Sequence changes in a nanobody designed against a SelB winged-helix domain protein

The target is the elongation factor SelB fourth winged-helix domain-containing protein from Clostridia.

Target sequence: MLKTRILEKNCYEEAKKLIYDYIKKNGSITAAQWRDLLNTSRKYAVALLENFDSIKLTKRIDDKRVLQD

Starting nanobody, numbered sequentially rather than by an antibody scheme: QVQLVESGGGLVQTGDSLRLSCAASGRDGIIFAMGWFRQAPGKERELVAAISMIGGETYYADFAKGRFTISRDNAKNMLYLRMSSLKPEDTAVYYCAAPVLTLRGGKPSHEFYWGQGTQVTVSS

Computed backbone of the complex, before any changes:
């Protein structure tokens, strides 16, 4: 069955775009802000932030993440 | 795990309206989009409508345009389909569906979840 572009989007790439746009606008993001933005559990929100740190998209500074240069 | 449960189906007459609901439960994963599908007896399951959870962009199959409206309530984790001007050919089981992002061993994984369906029957 052919799915629409909306349902076929790469969710991981959408999450990367979402956090990038948020930090660009606001300077940083906390785990709580990220959890609420994703409407998910803290466990999954933090796990995804750790993934973003590992691929050098974000950098943890104290209780916040910023974009990594 | 994410669970999707549909409700609101029933027997109605041609020209009637119905509002279908889908409750998304479980916060183990991330939902970026949701959709409604339907399957009539002897036919393949077909997309009815979809909505992006991020920007609210919508898609409607040609048969649904002008008659059906997809919407969502993020605070309640609810997806809706308001169907108006119903016709006998809209008779089908309606399914809620969503792609879900999870992390398995720290790696992203995509899974597509389906509800169990709700029957809509439109009599002439």
């Amino acid at each position: 069955m052919l799915k629409t572009r909306i349902l076929e989007k790469n969710c991981y790439e959408e999450a990367k775009k979402l956090i990038y746009d948020y930090i660009k606008k606001n300077g940083s993001i906390t785990a709580a802000q990220w959890r609420d933005l994703l409407n998910t559990s803290r466990k999954y929100a933090v796990a995804l932030l750790e993934n973003f740190d590992s691929i050098k998209l974000t950098k943890r500074i104290d209780d916040k993440r910023v974009l990594q240069d | 795990q994410v669970q999707l449960v549909e409700s609101g189906g029933g027997l109605v007459q041609t020209g009637d309206s119905l509002r279908l609901s889908c409750a998304a439960s479980g916060r183990d994963g991330i939902i970026f989009a949701m959709g409604w599908f339907r399957q009539a007896p002897g036919k393949e399951r077909e997309l009815v409508a979809a909505i992006s959870m991020i920007g609210g962009e919508t898609y409607y199959a040609d048969f649904a345009k002008g008659r059906f409206t997809i919407s969502r309530d993020n605070a309640k984790n609810m997806l809706y389909l308001r169907m108006s001007s119903l016709k006998p050919e809209d008779t089908a089981v309606y399914y809620c569906a969503a792609p879900v992002l999870t992390l398995r061993g720290g790696k992203p994984s995509h899974e597509f979840y389906w509800g169990q369906g709700t029957q809509v029957t439109v009599s002439s």

All structures and outcomes here are computed predictions, and none has been measured in an experiment.

The first mutant carries G29D in CDR1, where the backbone of Gly29 hydrogen-bonds to target Thr40. It ranks lower than the starting design, which remains the parent, meaning the best design so far. Asp29 only grazes target Thr40 and Tyr44, and the backbone bond is gone, as is one between binder Gly106 and target Asn51. Glycine probably lets CDR1 approach this target loop more closely than aspartate can.

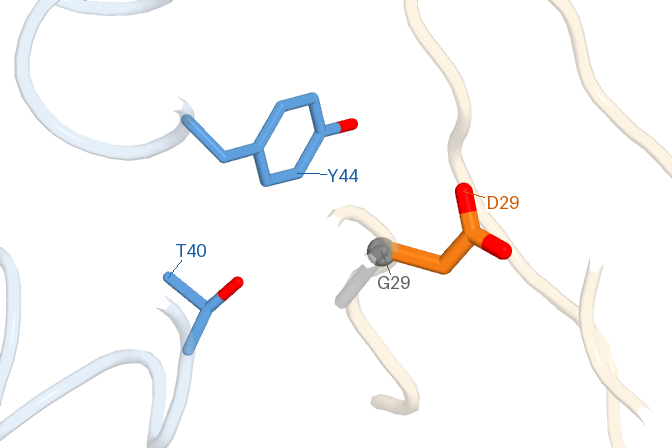
G29D beside target Thr40 and Tyr44, with the old side chain in gray, the new one in orange and target residues in blue. Only one of the repeated predictions is pictured each time, with dashes for its possible hydrogen bonds; a bond that most other predictions lack is treated as absent in the text.

P99I replaces a CDR3 proline that rests against target Leu7. The mutant ranks about level with the parent and is not kept. Ile99 meets the same leucine, while binder Asp28 gains a hydrogen bond to target Tyr44 and binder Phe32 loses target Leu38. Either nonpolar side chain seems able to cover the leucine.

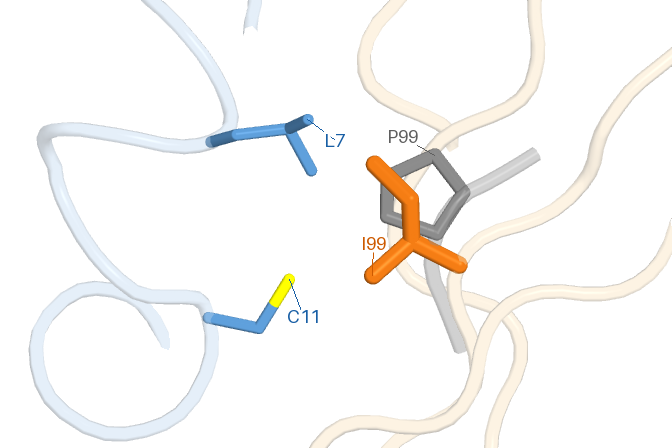
P99I with target Leu7 and Cys11.

In CDR2, E57N removes the charge from a residue lying against target Ile6. The predicted effect is neutral, and the parent stays. Asn57 hardly reaches that isoleucine, and binder Pro99 picks up target Cys11, so the glutamate's contact appears to matter little.

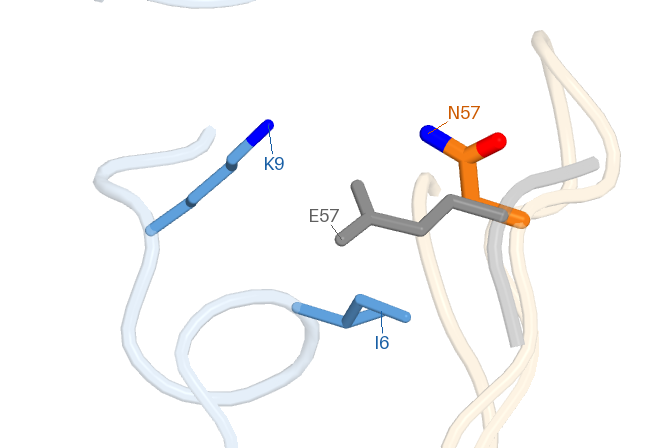
E57N near target Ile6 and Lys9.

F32V and G55R come together. Phe32 in CDR1 touches target Cys11, Glu14, Ala15 and Leu38, whereas Gly55 in CDR2 has no lasting contact. The pair scores about the same as the parent and is set aside. Val32 retains only Cys11, and Arg55 forms a salt bridge with target Asp21. The new charge pair may offset the lost packing.

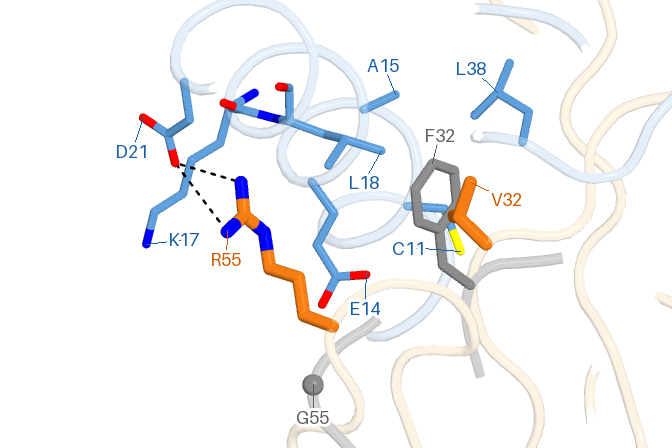
F32V and G55R with target Cys11, Glu14, Ala15, Asp21 and Leu38.

Another mutant combines R27L, A50Y and L103K. Arg27 in CDR1 skims target residues 39 to 41 and Tyr44, Ala50 in CDR2 touches target Ile6 and Leu7, and Leu103 in CDR3 lies on target Ala47 and Leu48. It ranks far lower than the parent and is dropped. The nanobody can no longer be placed reliably on the target. Crowding at position 50 or a charge on the nonpolar patch at 103 could contribute, but the changes cannot be separated.

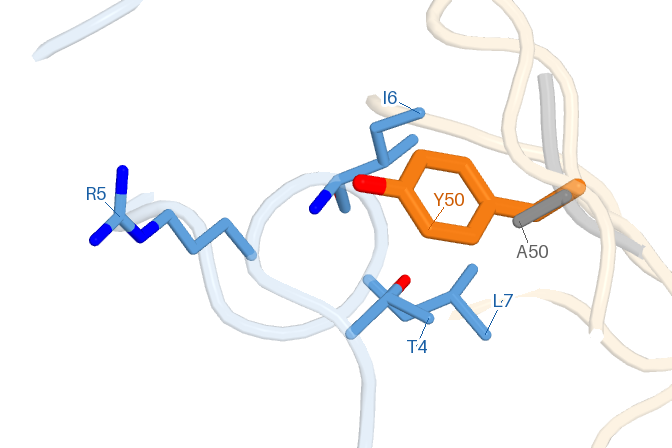
A50Y laid onto the parent's pose, with target Thr4, Arg5, Ile6 and Leu7.

L101S and T102R alter neighbors in CDR3, where Leu101 contacts target Cys11 and Tyr12 and Thr102 brushes target Tyr44. The predicted effect is negative, so neither is kept. No dependable binding arrangement emerges. Losing a hydrophobic side chain and adding a long charged one are both plausible causes.

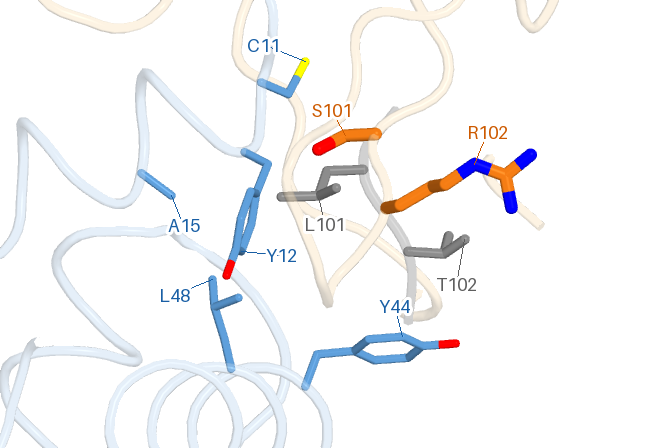
L101S and T102R laid onto the parent's pose, near target Cys11, Tyr12, Tyr44 and Leu48.

D28W, L103F and F112P are tried as a set. Asp28 in CDR1 sits against target Tyr44, while in CDR3 Leu103 covers target Ala47 and Leu48 and Phe112 just reaches target Leu7. The mutant scores below the parent and is discarded. Trp28 keeps the tyrosine contact and adds a backbone hydrogen bond to it, and Phe103 keeps both partners. Pro112 has no stable contact, and binder Gly106 loses its bond to target Asn51. The larger ring or the rigid proline may distort CDR3.

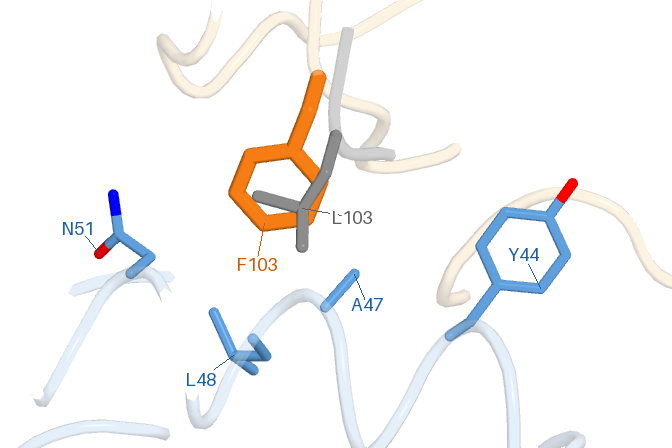
L103F with target Tyr44, Ala47, Leu48 and Asn51.

A33L enlarges a CDR1 residue that touches target Ile6. The ranking is essentially unchanged, and the parent stands. Leu33 still meets Ile6, as binder Leu47 now does, but binder Ala50 loses target Leu7. There seems to be room for a larger side chain, although leucine merely redistributes the packing.

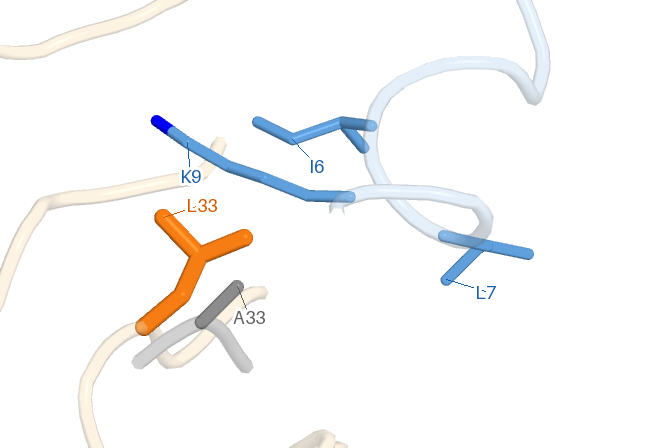
A33L with target Ile6, Leu7 and Lys9.

T58S is paired with P108L. Thr58 in CDR2 lightly touches target Ile6, and Pro108 in CDR3 rests on target Tyr12. This mutant scores level with the parent and is not retained. The nanobody shifts, leaving Ser58 without a regular partner and placing Leu108 against target Leu48 and Asn51. Binder Ser52 gains a hydrogen bond to target Glu14, while binder Phe37 and Leu101 lose their packing on target Leu7, Cys11 and Tyr12. The gains and losses apparently balance.

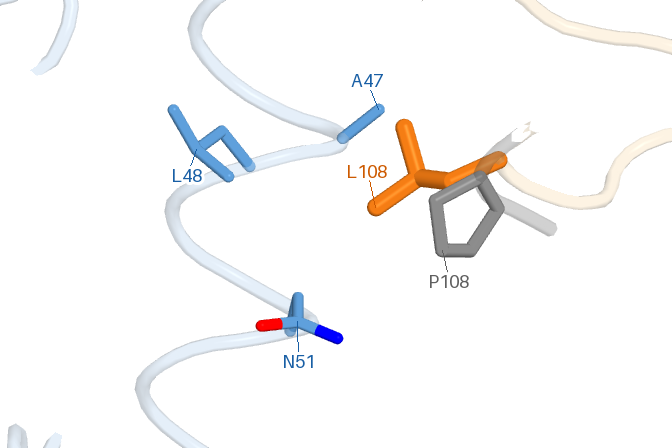
P108L with the old binder laid onto the new pose, beside target Ala47, Leu48 and Asn51.

A33I, G55R and P99I place one change in each CDR. In the parent, Ala33 touches target Ile6, Gly55 has no regular partner and Pro99 touches target Leu7. The mutant ranks higher and becomes the parent. Ile33 reaches target Ile6 and Lys9, Arg55 forms a salt bridge with target Glu14, and Ile99 stays on Leu7. Binder Asp28 also gains a hydrogen bond to target Tyr44. Fuller packing and charge pairing may act together, since P99I alone and G55R alongside F32V are neutral. No single change can be credited.

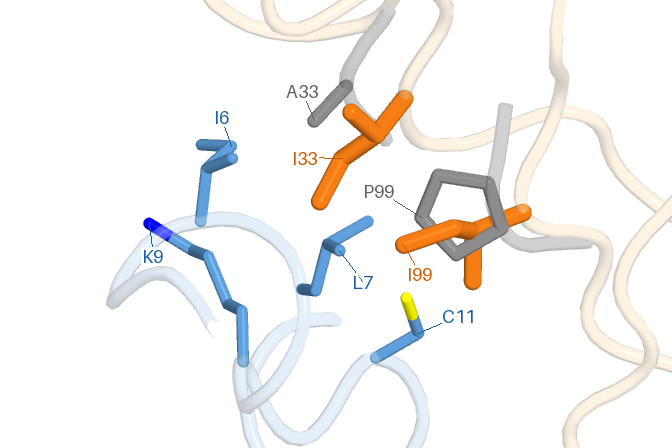
A33I and P99I with target Ile6, Leu7, Lys9 and Cys11.

On this parent, F32V is combined with H110N in CDR3. Phe32 contacts target Cys11, Glu14 and Ala15. His110 lies against target Asn10 and Cys11 and hydrogen-bonds to the target backbone at Cys11 and Tyr12. The predicted effect is positive, and both changes carry forward. Val32 keeps Cys11 and Glu14, while Asn110 touches Cys11 and bonds to the backbone of target Glu8. Binder Ile33 moves from target Ile6 to Cys11, and binder Ser52 and Ile54 engage target Glu14. The smaller side chains may let the target helix settle closer to CDR2.

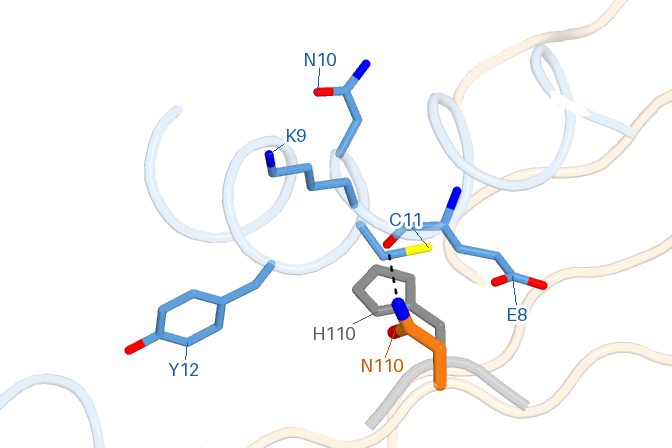
H110N with target Glu8, Lys9, Asn10, Cys11 and Tyr12.

F112V shortens a CDR3 side chain that lies against target Thr4 and Glu8. The mutant scores above the parent and replaces it. Val112 keeps the Glu8 contact, and binder framework residue Trp114 now meets Thr4. Removing the ring probably lets the start of the target helix fit more snugly against the framework.

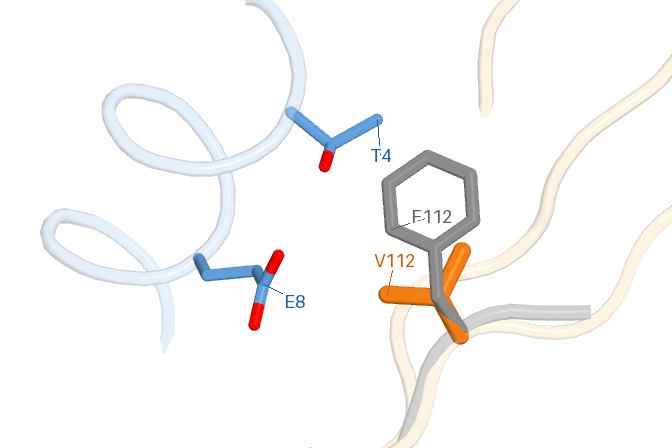
F112V with target Thr4 and Glu8.

A50Y is now tried alone, at a CDR2 alanine that touches target Leu7 in the current parent. Its predicted effect is neutral, so alanine stays. Tyr50 contacts the same leucine. The ring evidently fits here, which casts suspicion on R27L or L103K in the earlier combination, although that mutant has a different parent.

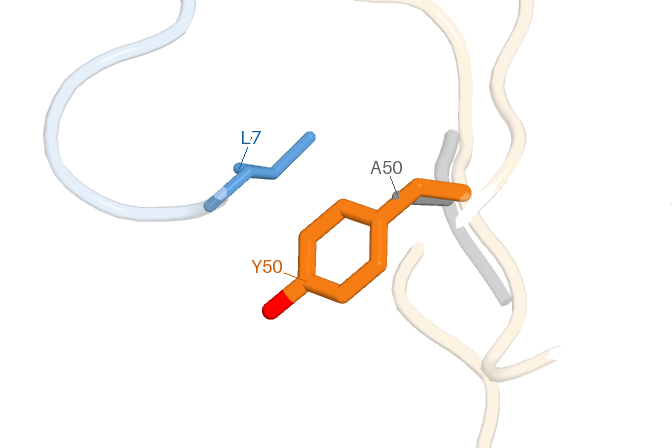
A50Y beside target Leu7.

I30R puts arginine in CDR1 where isoleucine nestles among target Leu38, Thr40 and Tyr44. The predicted effect is strongly negative, and the parent is retained. The mutant has no reliable placement on the target. A likely explanation is that this largely nonpolar patch suits a compact hydrophobic residue and offers no partner for a buried positive charge.

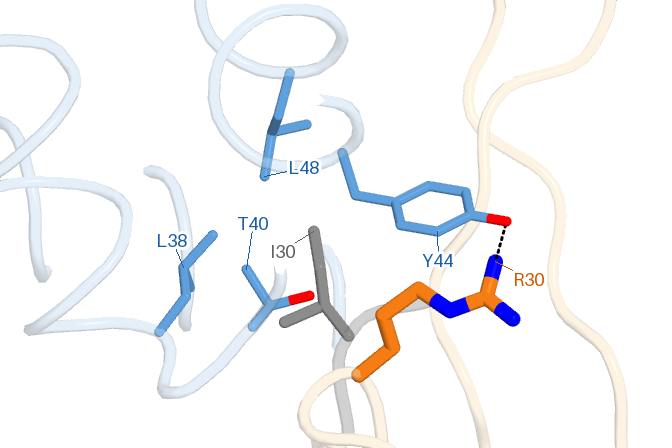
I30R with target Leu38, Thr40, Tyr44 and Leu48.

R55D and K107E reverse two charges. Arg55 in CDR2 now runs along target Glu14, Lys17 and Leu18, forming salt bridges with target Glu14 and Asp21 despite the nearby lysine. Lys107 in CDR3 only grazes target Asn51. The mutant scores far below the parent and is dropped. Neither new residue holds a contact, and binder Val32, Ile33 and Phe37 each lose some packing. Repulsion between Asp55 and the two target acids is a plausible cause, though K107E may contribute.

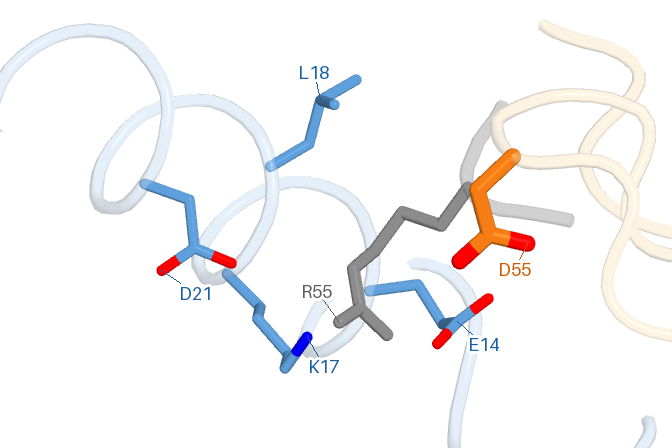
R55D with target Glu14, Lys17, Leu18 and Asp21.

R55T replaces the same salt-bridging arginine, and L103I accompanies it at the CDR3 leucine touching target Ala47, Leu48 and Asn51. The pair ranks about even with the parent and is not adopted. Thr55 hydrogen-bonds to target Glu14, and Ile103 keeps the leucine's partners. This suggests that a neutral hydrogen-bond donor can serve at position 55, unless L103I is masking a loss.

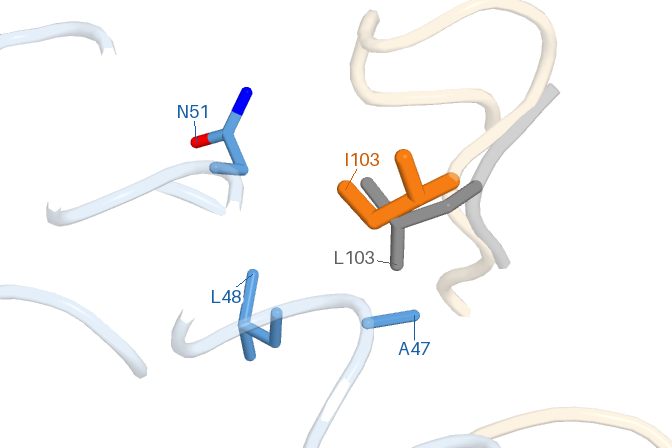
L103I with target Ala47, Leu48 and Asn51.

L101I moves the branch point of a CDR3 side chain that now contacts target Leu48. The mutant scores much like the parent, which stays. Ile101 touches target Cys11 instead, and binder Pro108 takes up Leu48. Binder Leu103 moves toward target Lys43 and Tyr44, and binder Gly106 loses its bond to target Asn51. The loop seems to find a comparable way to pack.

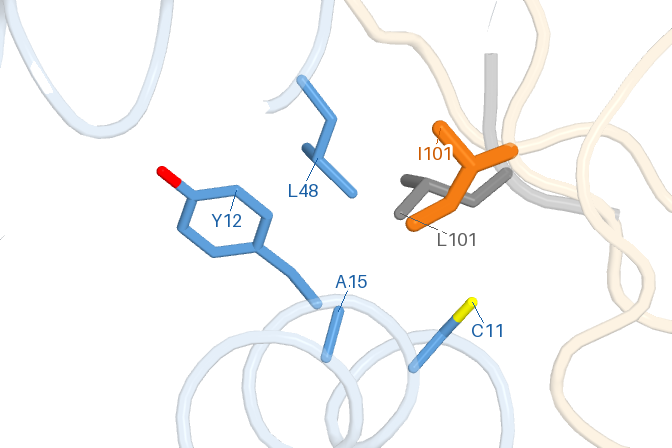
L101I with target Cys11, Tyr12, Ala15 and Leu48.

The best design overall carries F32V, A33I, G55R, P99I, H110N and F112V. It ranks far higher than the starting nanobody, and its interface is predicted with confidence.

Final sequence: QVQLVESGGGLVQTGDSLRLSCAASGRDGIIVIMGWFRQAPGKERELVAAISMIRGETYYADFAKGRFTISRDNAKNMLYLRMSSLKPEDTAVYYCAAIVLTLRGGKPSNEVYWGQGTQVTVSS

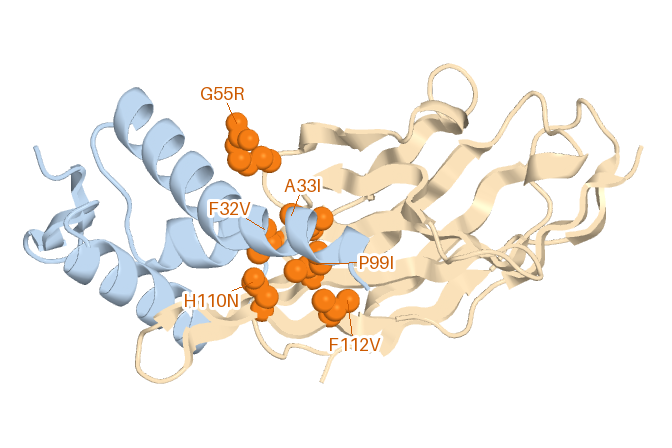
The final complex, with the target in pale blue, the binder in pale orange and side chains that differ from the start as orange spheres.

Against this target, the predictions favor branched hydrophobic side chains along the helical stretch from target Leu7 to Glu14, supplied by binder Val32, Ile33, Ile99 and Val112, with binder Asn110 bonding to the target backbone. Only the gain from Val112 is isolated, as the others arrive in combinations. The predictions also favor keeping binder Gly29 and Ile30 by target Leu38, Thr40 and Tyr44, and leucine or isoleucine at binder positions 101 and 103 near target Leu48. Target Glu14 and Asp21 are best met by positive or hydrogen-bonding groups, such as binder Ser52 and arginine, or possibly threonine, at 55.

The clearest things to avoid in the binder are aspartate at 29 and arginine at 30. On the less direct evidence of combined changes, the predictions also disfavor an acid at 55, polar or charged replacements at 101 to 103, and phenylalanine at 103 together with tryptophan at 28 and proline at 112. Extra bulk at 50 is tolerated in the best design but brings no predicted gain.